# Side-chain swaps in a nanobody against a Chryseobacterium PPC domain protein

The starting design is a 121-residue nanobody modelled against a PPC domain-containing DNA-binding protein from Chryseobacterium. All structures and binding outcomes here are computed, and none has been checked by experiment.

Target: MNSQIVTGNLWTAHKIEDCYIVKLQDKANITEALNDFIAYEKIKSGNISGVGIVKEMTLRFLDPTVKQYLYTHLNNPIDVQDISGCISESEGKPVLFLNATMEWKNETTLSGQLMDAKVYGCTEFLFYSINNTEMFTEKCLNLGKTSSWSFN

Starting nanobody: QVQLVESGGRLVQTGGSLRLSCAASGDTLSDYDFGWFRQAPGKEREFVAAIRSDGNTTYYADSVAGRFTISRDNAKNTVALQMNSLKPEDTAIYYCAAARGNGRLGDYSYWGQGTQVTVSS

Here is the predicted structure of the unmutated complex.
């Protein structure tokens, strides 16, 4: 079993064959850190998933009440139950799409495209490499358009 | 009962900035969510921005995200909308609205009279 540790700015990755366990340090900007990992390891395509507590989070989602896509900014730390997404090539460059899901006030679920967030403590991701096909690329680029509901 | 009075709307040039204010009076306003809506001639009223009673959760329509900032001052009972990088399509009557906290984003019970914002080319 091949394994190695790679270290970058505010992130550490443990590579095991085609899989990475990527840990982001406290205060890391998630999108900046993950994109740095992607560039450093020359990732072109695959799926990524993670969990953790984040703050200063920006989500984009469709709100059914106002029937519009909205950006919400959540400043306080919140436990995100699922951060999932993909990496795919668009015009020769890797692009990262993330979706976050969390329980919100009064037992509601909030889900949407994770535009940015800052790590509060530690956030851990699992990356699997997947061959970049036209079908995968199209599906990945559409992940950020997944609808979510704000349950207040 | 809550009463809302908007102010600050005027004519500005494309690329300019403008700050709208909403003075609120009535019940214990710290328990209320506040929002801004706008309506252009011939169009339906649309959501612009909202801020929850906790002061830490804000919402923005896709069309204004990154350009507009909503804020509140519970000591002064005011809600503000800072509008930057204004575009002609931002031309509308802007309305302040309020709802008791824990409500749905779009269930606003109290509305102001509106203030006109005009963005010239």
């Amino acid at each position: 079993m091949n394994s190695q540790i790679v270290t970058g700015n505010l992130w550490t990755a443990h590579k095991i064959e085609d899989c990475y366990i990527v840990k982001l340090q406290d205060k890391a900007n998630i999108t900046e850190a993950l994109n740095d990992f992607i560039a450093y390891e020359k990732i072109k395509s695959g799926n990524i998933s993670g969990v953790g507590i984040v703050k200063e989070m920006t989500l984009r989602f469709l709100d059914p009440t106002v029937k519009q896509y909205l950006y919400t900014h959540l400043n306080n730390p919140i436990d995100v139950q699922d951060i999932s997404g993909c990496i795919s090539e668009s015009e020769g460059k890797p692009v990262l799409f993330l979706n976050a899901t969390m329980e919100w006030k009064n037992e509601t679920t909030l889900s949407g495209q994770l535009m940015d967030a800052k790590v509060y403590g530690c956030t851990e991701f699992l990356f699997y490499s997947i061959n970049n096909t036209e079908m995968f690329t199209e599906k990945c680029l559409n992940l950020g358009k997944t609808s979510s509901w704000s349950f207040n | 009962q809550v009463q809302l009075v908007e102010s600050g709307g005027r004519l500005v040039q494309t690329g300019g900035s403008l700050r709208l204010s909403c003075a609120a009076s009535g019940d214990t306003l710290s328990d209320y969510d506040f929002g801004w809506f706008r309506q252009a001639p011939g169009k339906e009223r649309e959501f612009v921005a909202a801020i929850r009673s906790d002061g830490n959760t804000t919402y923005y329509a896709d069309s204004v995200a990154g350009r507009f900032t909503i804020s509140r001052d519970n000591a002064k009972n005011t809600v503000a909308l800072q509008m930057n990088s204004l575009k002609p399509e931002d031309t509308a009557i802007y309305y302040c609205a309020a709802a008791r906290g824990n409500g749905r984003l779009g269930d606003y019970s109290y509305w102001g009279q509106g203030t006109q914002v005009t963005v010239s080319s």

Numbering is sequential along each chain, not an antibody scheme. The binder's CDR2 and adjoining framework lie along a target strand, with Asn56, Thr58, Tyr60 and Asp62 pairing backbone to backbone with target Asn75, His73, Tyr71 and Tyr69, respectively. Binder Asp62 also forms a salt bridge with target Arg60, and binder Phe47 rests against target Val66 and Leu70. Each round modifies the baseline, the best design so far.

## Round 1: Asp54Tyr + Thr58Leu + Gly106Gln

Against the starting design, predicted binding is far weaker. Binder Thr58 originally hydrogen-bonds to target Thr72 and His73, while binder Asp54 and Gly106 only graze the surface. The variant cannot be placed reliably, so the responsible swap is unclear.

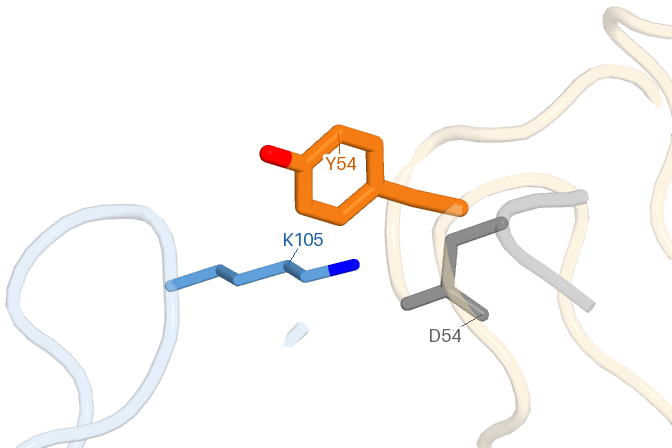
Asp54Tyr overlaid on the earlier pose near target Lys105, with the old side chain gray, the new one orange and the target blue. Dashes in these pictures mark polar contacts in a single prediction; some don't hold up in repeat predictions, and the text doesn't count them.

## Round 2: Asn56Arg + Asn102Leu + Arg104Gln

If these swaps are introduced, binding is expected to weaken sharply. Of the replaced residues, only Asn56 is firmly engaged, at target Asn75 and Asn76. Arginine may suit that site poorly, but no dependable pose emerges to show it.

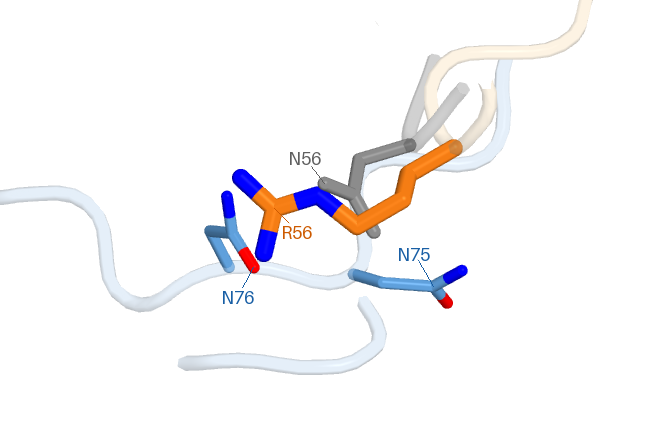
Asn56Arg overlaid on the earlier pose, beside target Asn75 and Asn76.

## Round 3: Arg52Gln + Asp54Glu + Asn102Phe

This combination seems unfavorable to predicted binding. Binder Arg52 and Asn102 have no lasting target contact to lose, and Asp54 merely brushes target Lys105. The variant's placement is uncertain, and the contacts do not explain the decline.

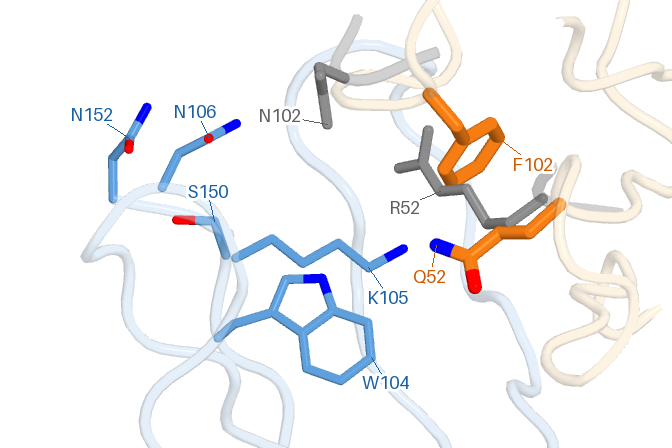
Arg52Gln + Asn102Phe, with target Trp104, Lys105 and Asn106.

## Round 4: Asn56Leu + Thr58Asp + Leu105Thr

These swaps yield a binder predicted to grip far less firmly, with no reliable pose. Two alter residues paired with target Asn75 and His73. Aspartate favors strand geometry less than threonine does, which could loosen that pairing.

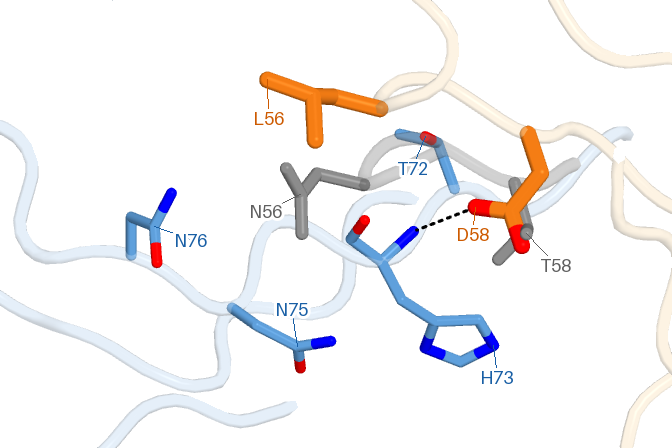
Thr58Asp + Asn56Leu, with target Thr72, His73, Asn75 and Asn76.

## Round 5: Tyr59Arg + Gly103Arg + Leu105Arg

Under these swaps, computed affinity moves steeply downward, and the starting design remains the baseline. Binder Tyr59 originally lies against target Phe61 and Thr72. Three added arginines may bring too much bulk or positive charge, though the variant's pose is too uncertain to tell.

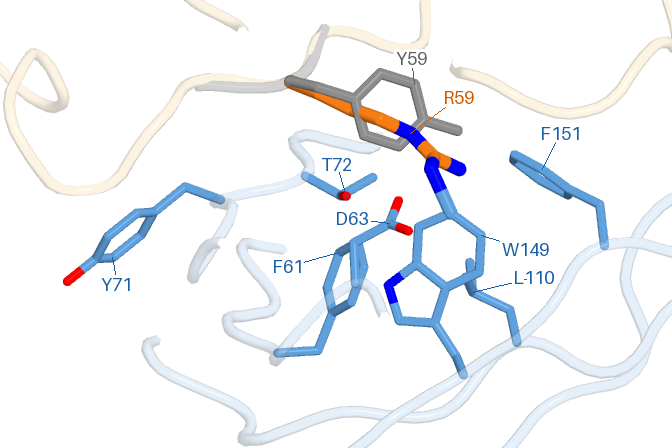
Tyr59Arg, with target Phe61, Asp63, Tyr71 and Thr72.

## Round 6: Tyr59Asp + Asn102Glu + Arg104Asp

This variant gains substantially in predicted affinity and becomes the baseline. Binder Asp59 trades aromatic packing for a hydrogen bond to target Thr72. In CDR3, Glu102 now grazes target Lys105, and Asp104 stays lightly against target Thr65. Binder Phe47 gains a backbone hydrogen bond to target Gln68, while binder Thr57 and Thr58 lose their contacts with target Leu74 and Thr72, respectively.

All three swaps make the binder more negative, which plausibly suits the surface around target Lys105, but none can be credited alone.

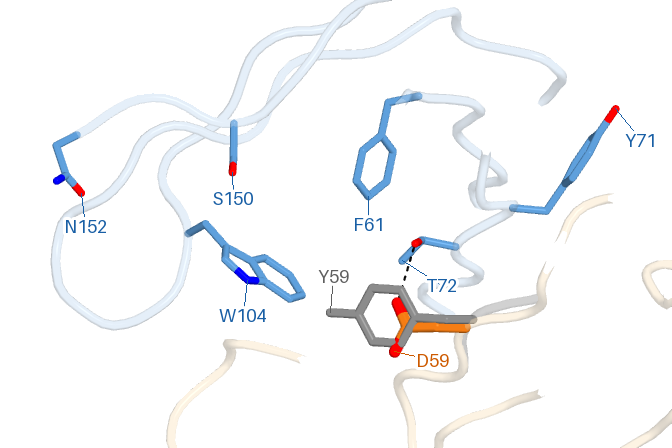
Tyr59Asp, with target Phe61, Tyr71, Thr72 and Trp104.

## Round 7: Asn56Asp + Asp59Tyr + Glu102Asn

Compared with the new baseline, modelled binding is far weaker. Binder Asp56 hydrogen-bonds to target Asn75 but loses the backbone pairing there and the packing against Asn76. Binder Tyr59 recovers its old packing, and Asn102 leaves target Lys105. Hydrogen bonds gained elsewhere apparently do not compensate.

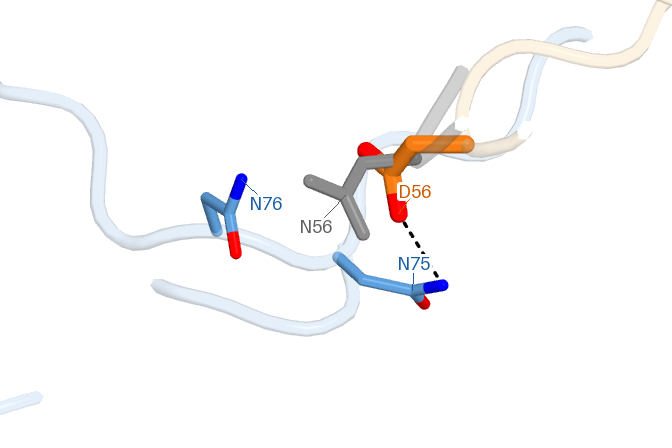
Asn56Asp, with target Asn75 and Asn76.

## Round 8: Asn56Tyr + Thr58Gly + Asp59Glu

With these swaps introduced, binding is expected to weaken greatly, and no trustworthy pose remains. Glycine may make the backbone facing target His73 too flexible, and glutamate may be too long to reproduce the hydrogen bond to target Thr72.

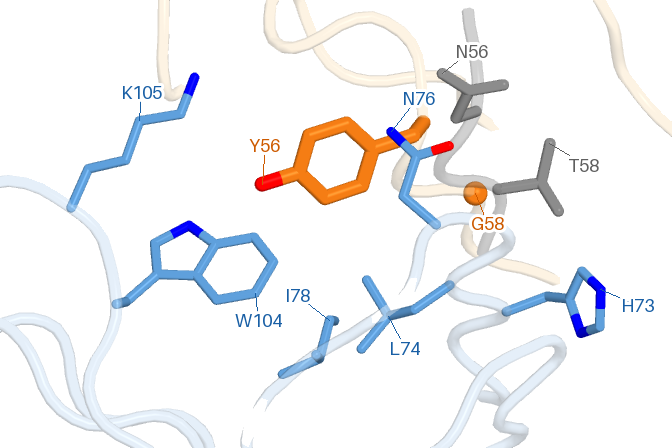
Asn56Tyr + Thr58Gly, with target His73, Leu74 and Asn76.

## Round 9: Asn56Tyr + Tyr108Trp + Ser109Asp

This set appears favorable to predicted binding and is carried forward. Binder Tyr56 keeps the backbone pairing with target Asn75 and the packing against Asn76, while neighboring Thr57 regains target Leu74. Binder Trp108 and Asp109 make no persistent target contact, so any contribution from them is probably indirect.

In this new baseline, binder Asp54 forms a salt bridge with target Lys105, and binder Glu102 makes a backbone hydrogen bond to target Asn106.

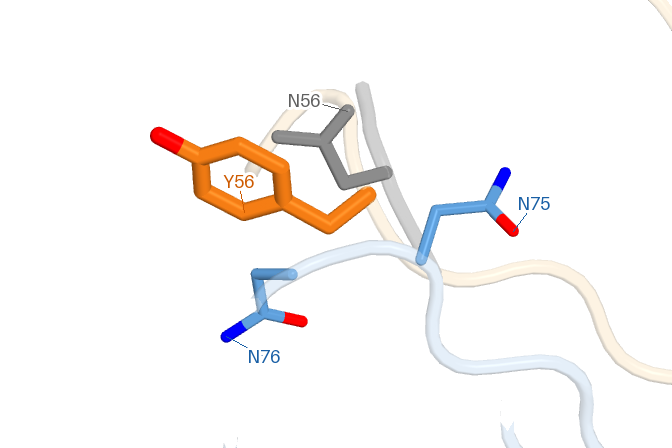
Asn56Tyr, with target Asn75 and Asn76.

## Round 10: Asp54Tyr + Thr58Leu + Gly106Trp

The resulting binder is predicted to hold far less firmly than the baseline and cannot be placed with confidence. Tyrosine cannot keep the salt bridge to target Lys105, and tryptophan may crowd the target loop at Thr65 and Val66.

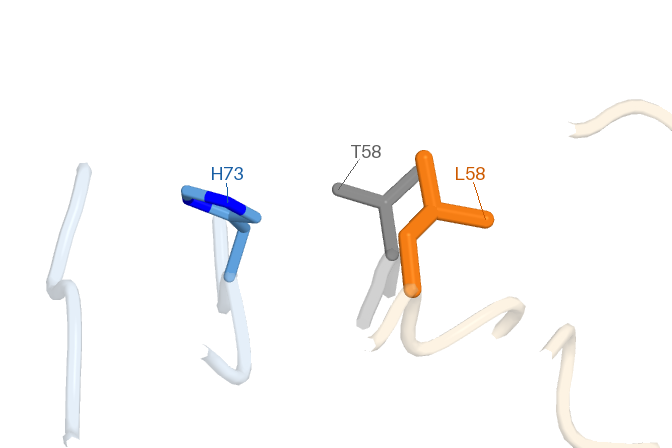
Thr58Leu, with target His73.

## Round 11: Glu102Leu + Leu105Phe + Gly106Ser

Under these swaps, computed affinity falls sharply. Binder Phe105 settles against target Val66 and Leu70, but Leu102 loses the hydrogen bond to target Asn106. The added hydrophobic contact seems insufficient to offset the loss of that bond, a negative charge or glycine's flexibility.

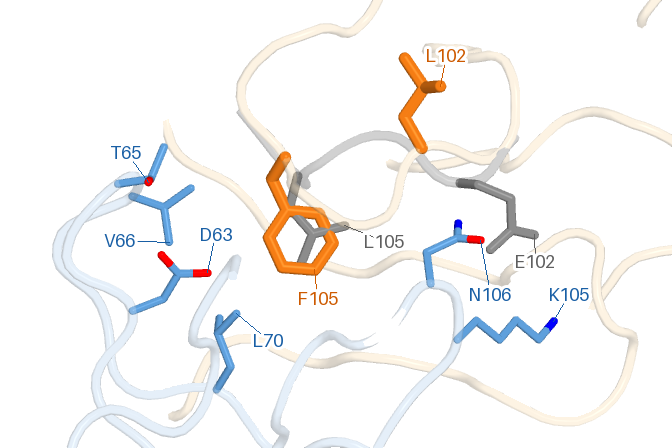
Leu105Phe + Glu102Leu, with target Val66, Leu70, Lys105 and Asn106.

## Round 12: Asp59Ile + Asp104Ser + Leu105His

This variant loses much predicted affinity. Binder Ile59 meets target Leu70 and Thr72 but has no polar group to keep the hydrogen bond. Binder Ser104 leaves target Thr65, while His105 reaches target Phe151. Binder Phe47 also loses target Val66 and Gln68, and Glu102 loses target Asn106, suggesting a disturbance beyond the swapped sites.

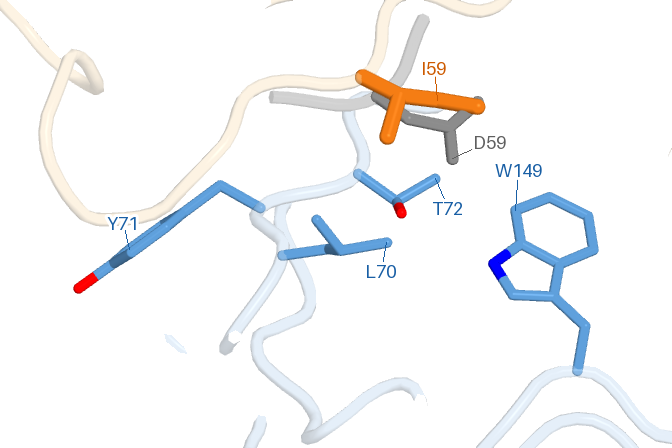
Asp59Ile, with target Leu70, Tyr71, Thr72 and Trp149.

## Round 13: Asp54Ser + Thr57Ser + Gly106Arg

Relative to the baseline, predicted binding is far weaker. Binder Ser54 gives up the salt bridge with target Lys105. Binder Thr57 rests on target Leu74 and Trp104, whereas serine, a methyl group smaller, only skims the strand. Binder Arg106 adds bulk and positive charge with just a glancing contact at target Thr65.

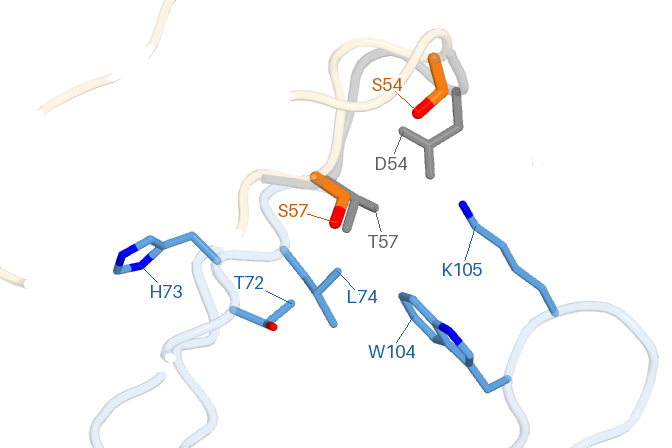
Thr57Ser + Asp54Ser, with target Leu74, Trp104 and Lys105.

## Round 14: Asp54Ser + Thr57Glu + Asp59Ser

If these swaps are made, binding is expected to stay about the same, and the baseline is retained. Binder Ser54 again loses target Lys105, but Glu57 takes over the salt bridge while lying against target Thr72, Leu74 and Trp104. Binder Ser59 preserves the hydrogen bond to target Thr72, although Glu102 loses its bond to target Asn106. The lysine's acidic partner can apparently come from either position.

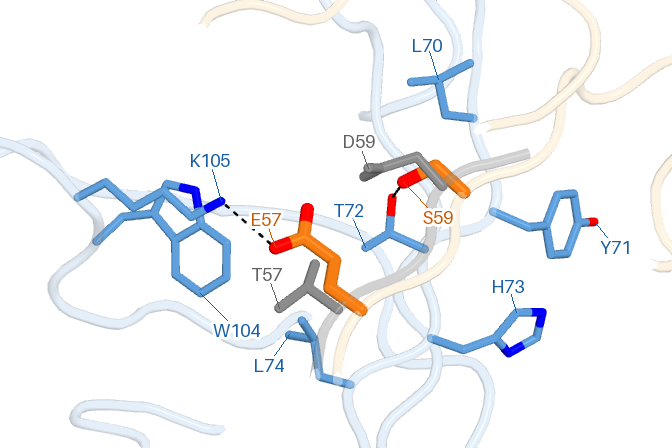
Thr57Glu + Asp59Ser, with target Thr72, Leu74, Trp104 and Lys105.

## Round 15: Tyr56His + Thr58Lys + Gly106Leu

These swaps seem strongly unfavorable to modelled binding. Binder His56 and Lys58 keep their backbone pairing with target Asn75 and His73, and Leu106 only brushes target Thr65. Such similar contacts leave the loss unexplained.

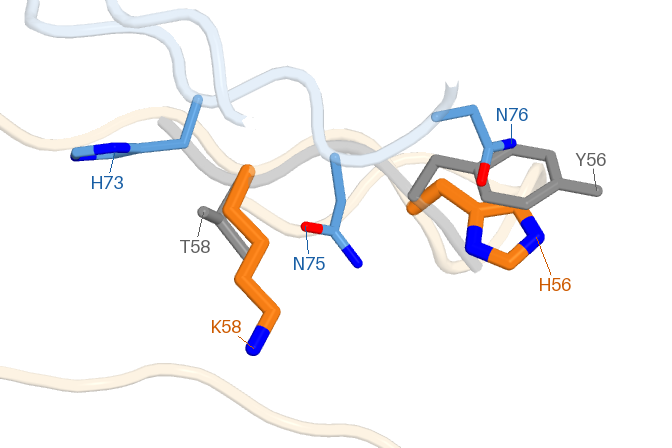
Tyr56His + Thr58Lys, with target His73, Asn75 and Asn76.

## The final design and what the target favors

The best design comes from round 9 and carries Asn56Tyr + Tyr59Asp + Asn102Glu + Arg104Asp + Tyr108Trp + Ser109Asp. It is predicted to bind far better than the start, with a confidently modelled interface.

Final nanobody: QVQLVESGGRLVQTGGSLRLSCAASGDTLSDYDFGWFRQAPGKEREFVAAIRSDGYTTDYADSVAGRFTISRDNAKNTVALQMNSLKPEDTAIYYCAAARGEGDLGDWDYWGQGTQVTVSS

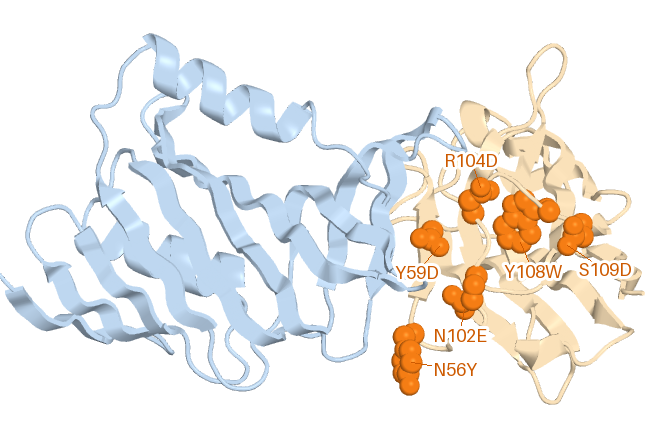
The final complex, with the target pale blue, the binder pale orange and the changed side chains as orange spheres.

The predictions favor a binder whose positions 56, 58, 60 and 62 pair with the target backbone from Asn75 to Tyr69. Binder Phe47, Tyr60 and Ala65 add packing and Asp62 a salt bridge, although none is varied here. Among the binder's varied positions, the best results come with tyrosine at 56, a side chain at 57 that reaches target Leu74 and Trp104, and a short hydrogen-bonding residue at 59 for target Thr72. They also feature an acid at binder position 54 or 57 for target Lys105, and acids at CDR3 positions 102 and 104.

The predictions disfavor adding arginine or lysine at the sites tried, and every variant that replaces binder Thr58, Leu105 or Gly106 fares far worse. Because the swaps always come in groups, these preferences remain inferences.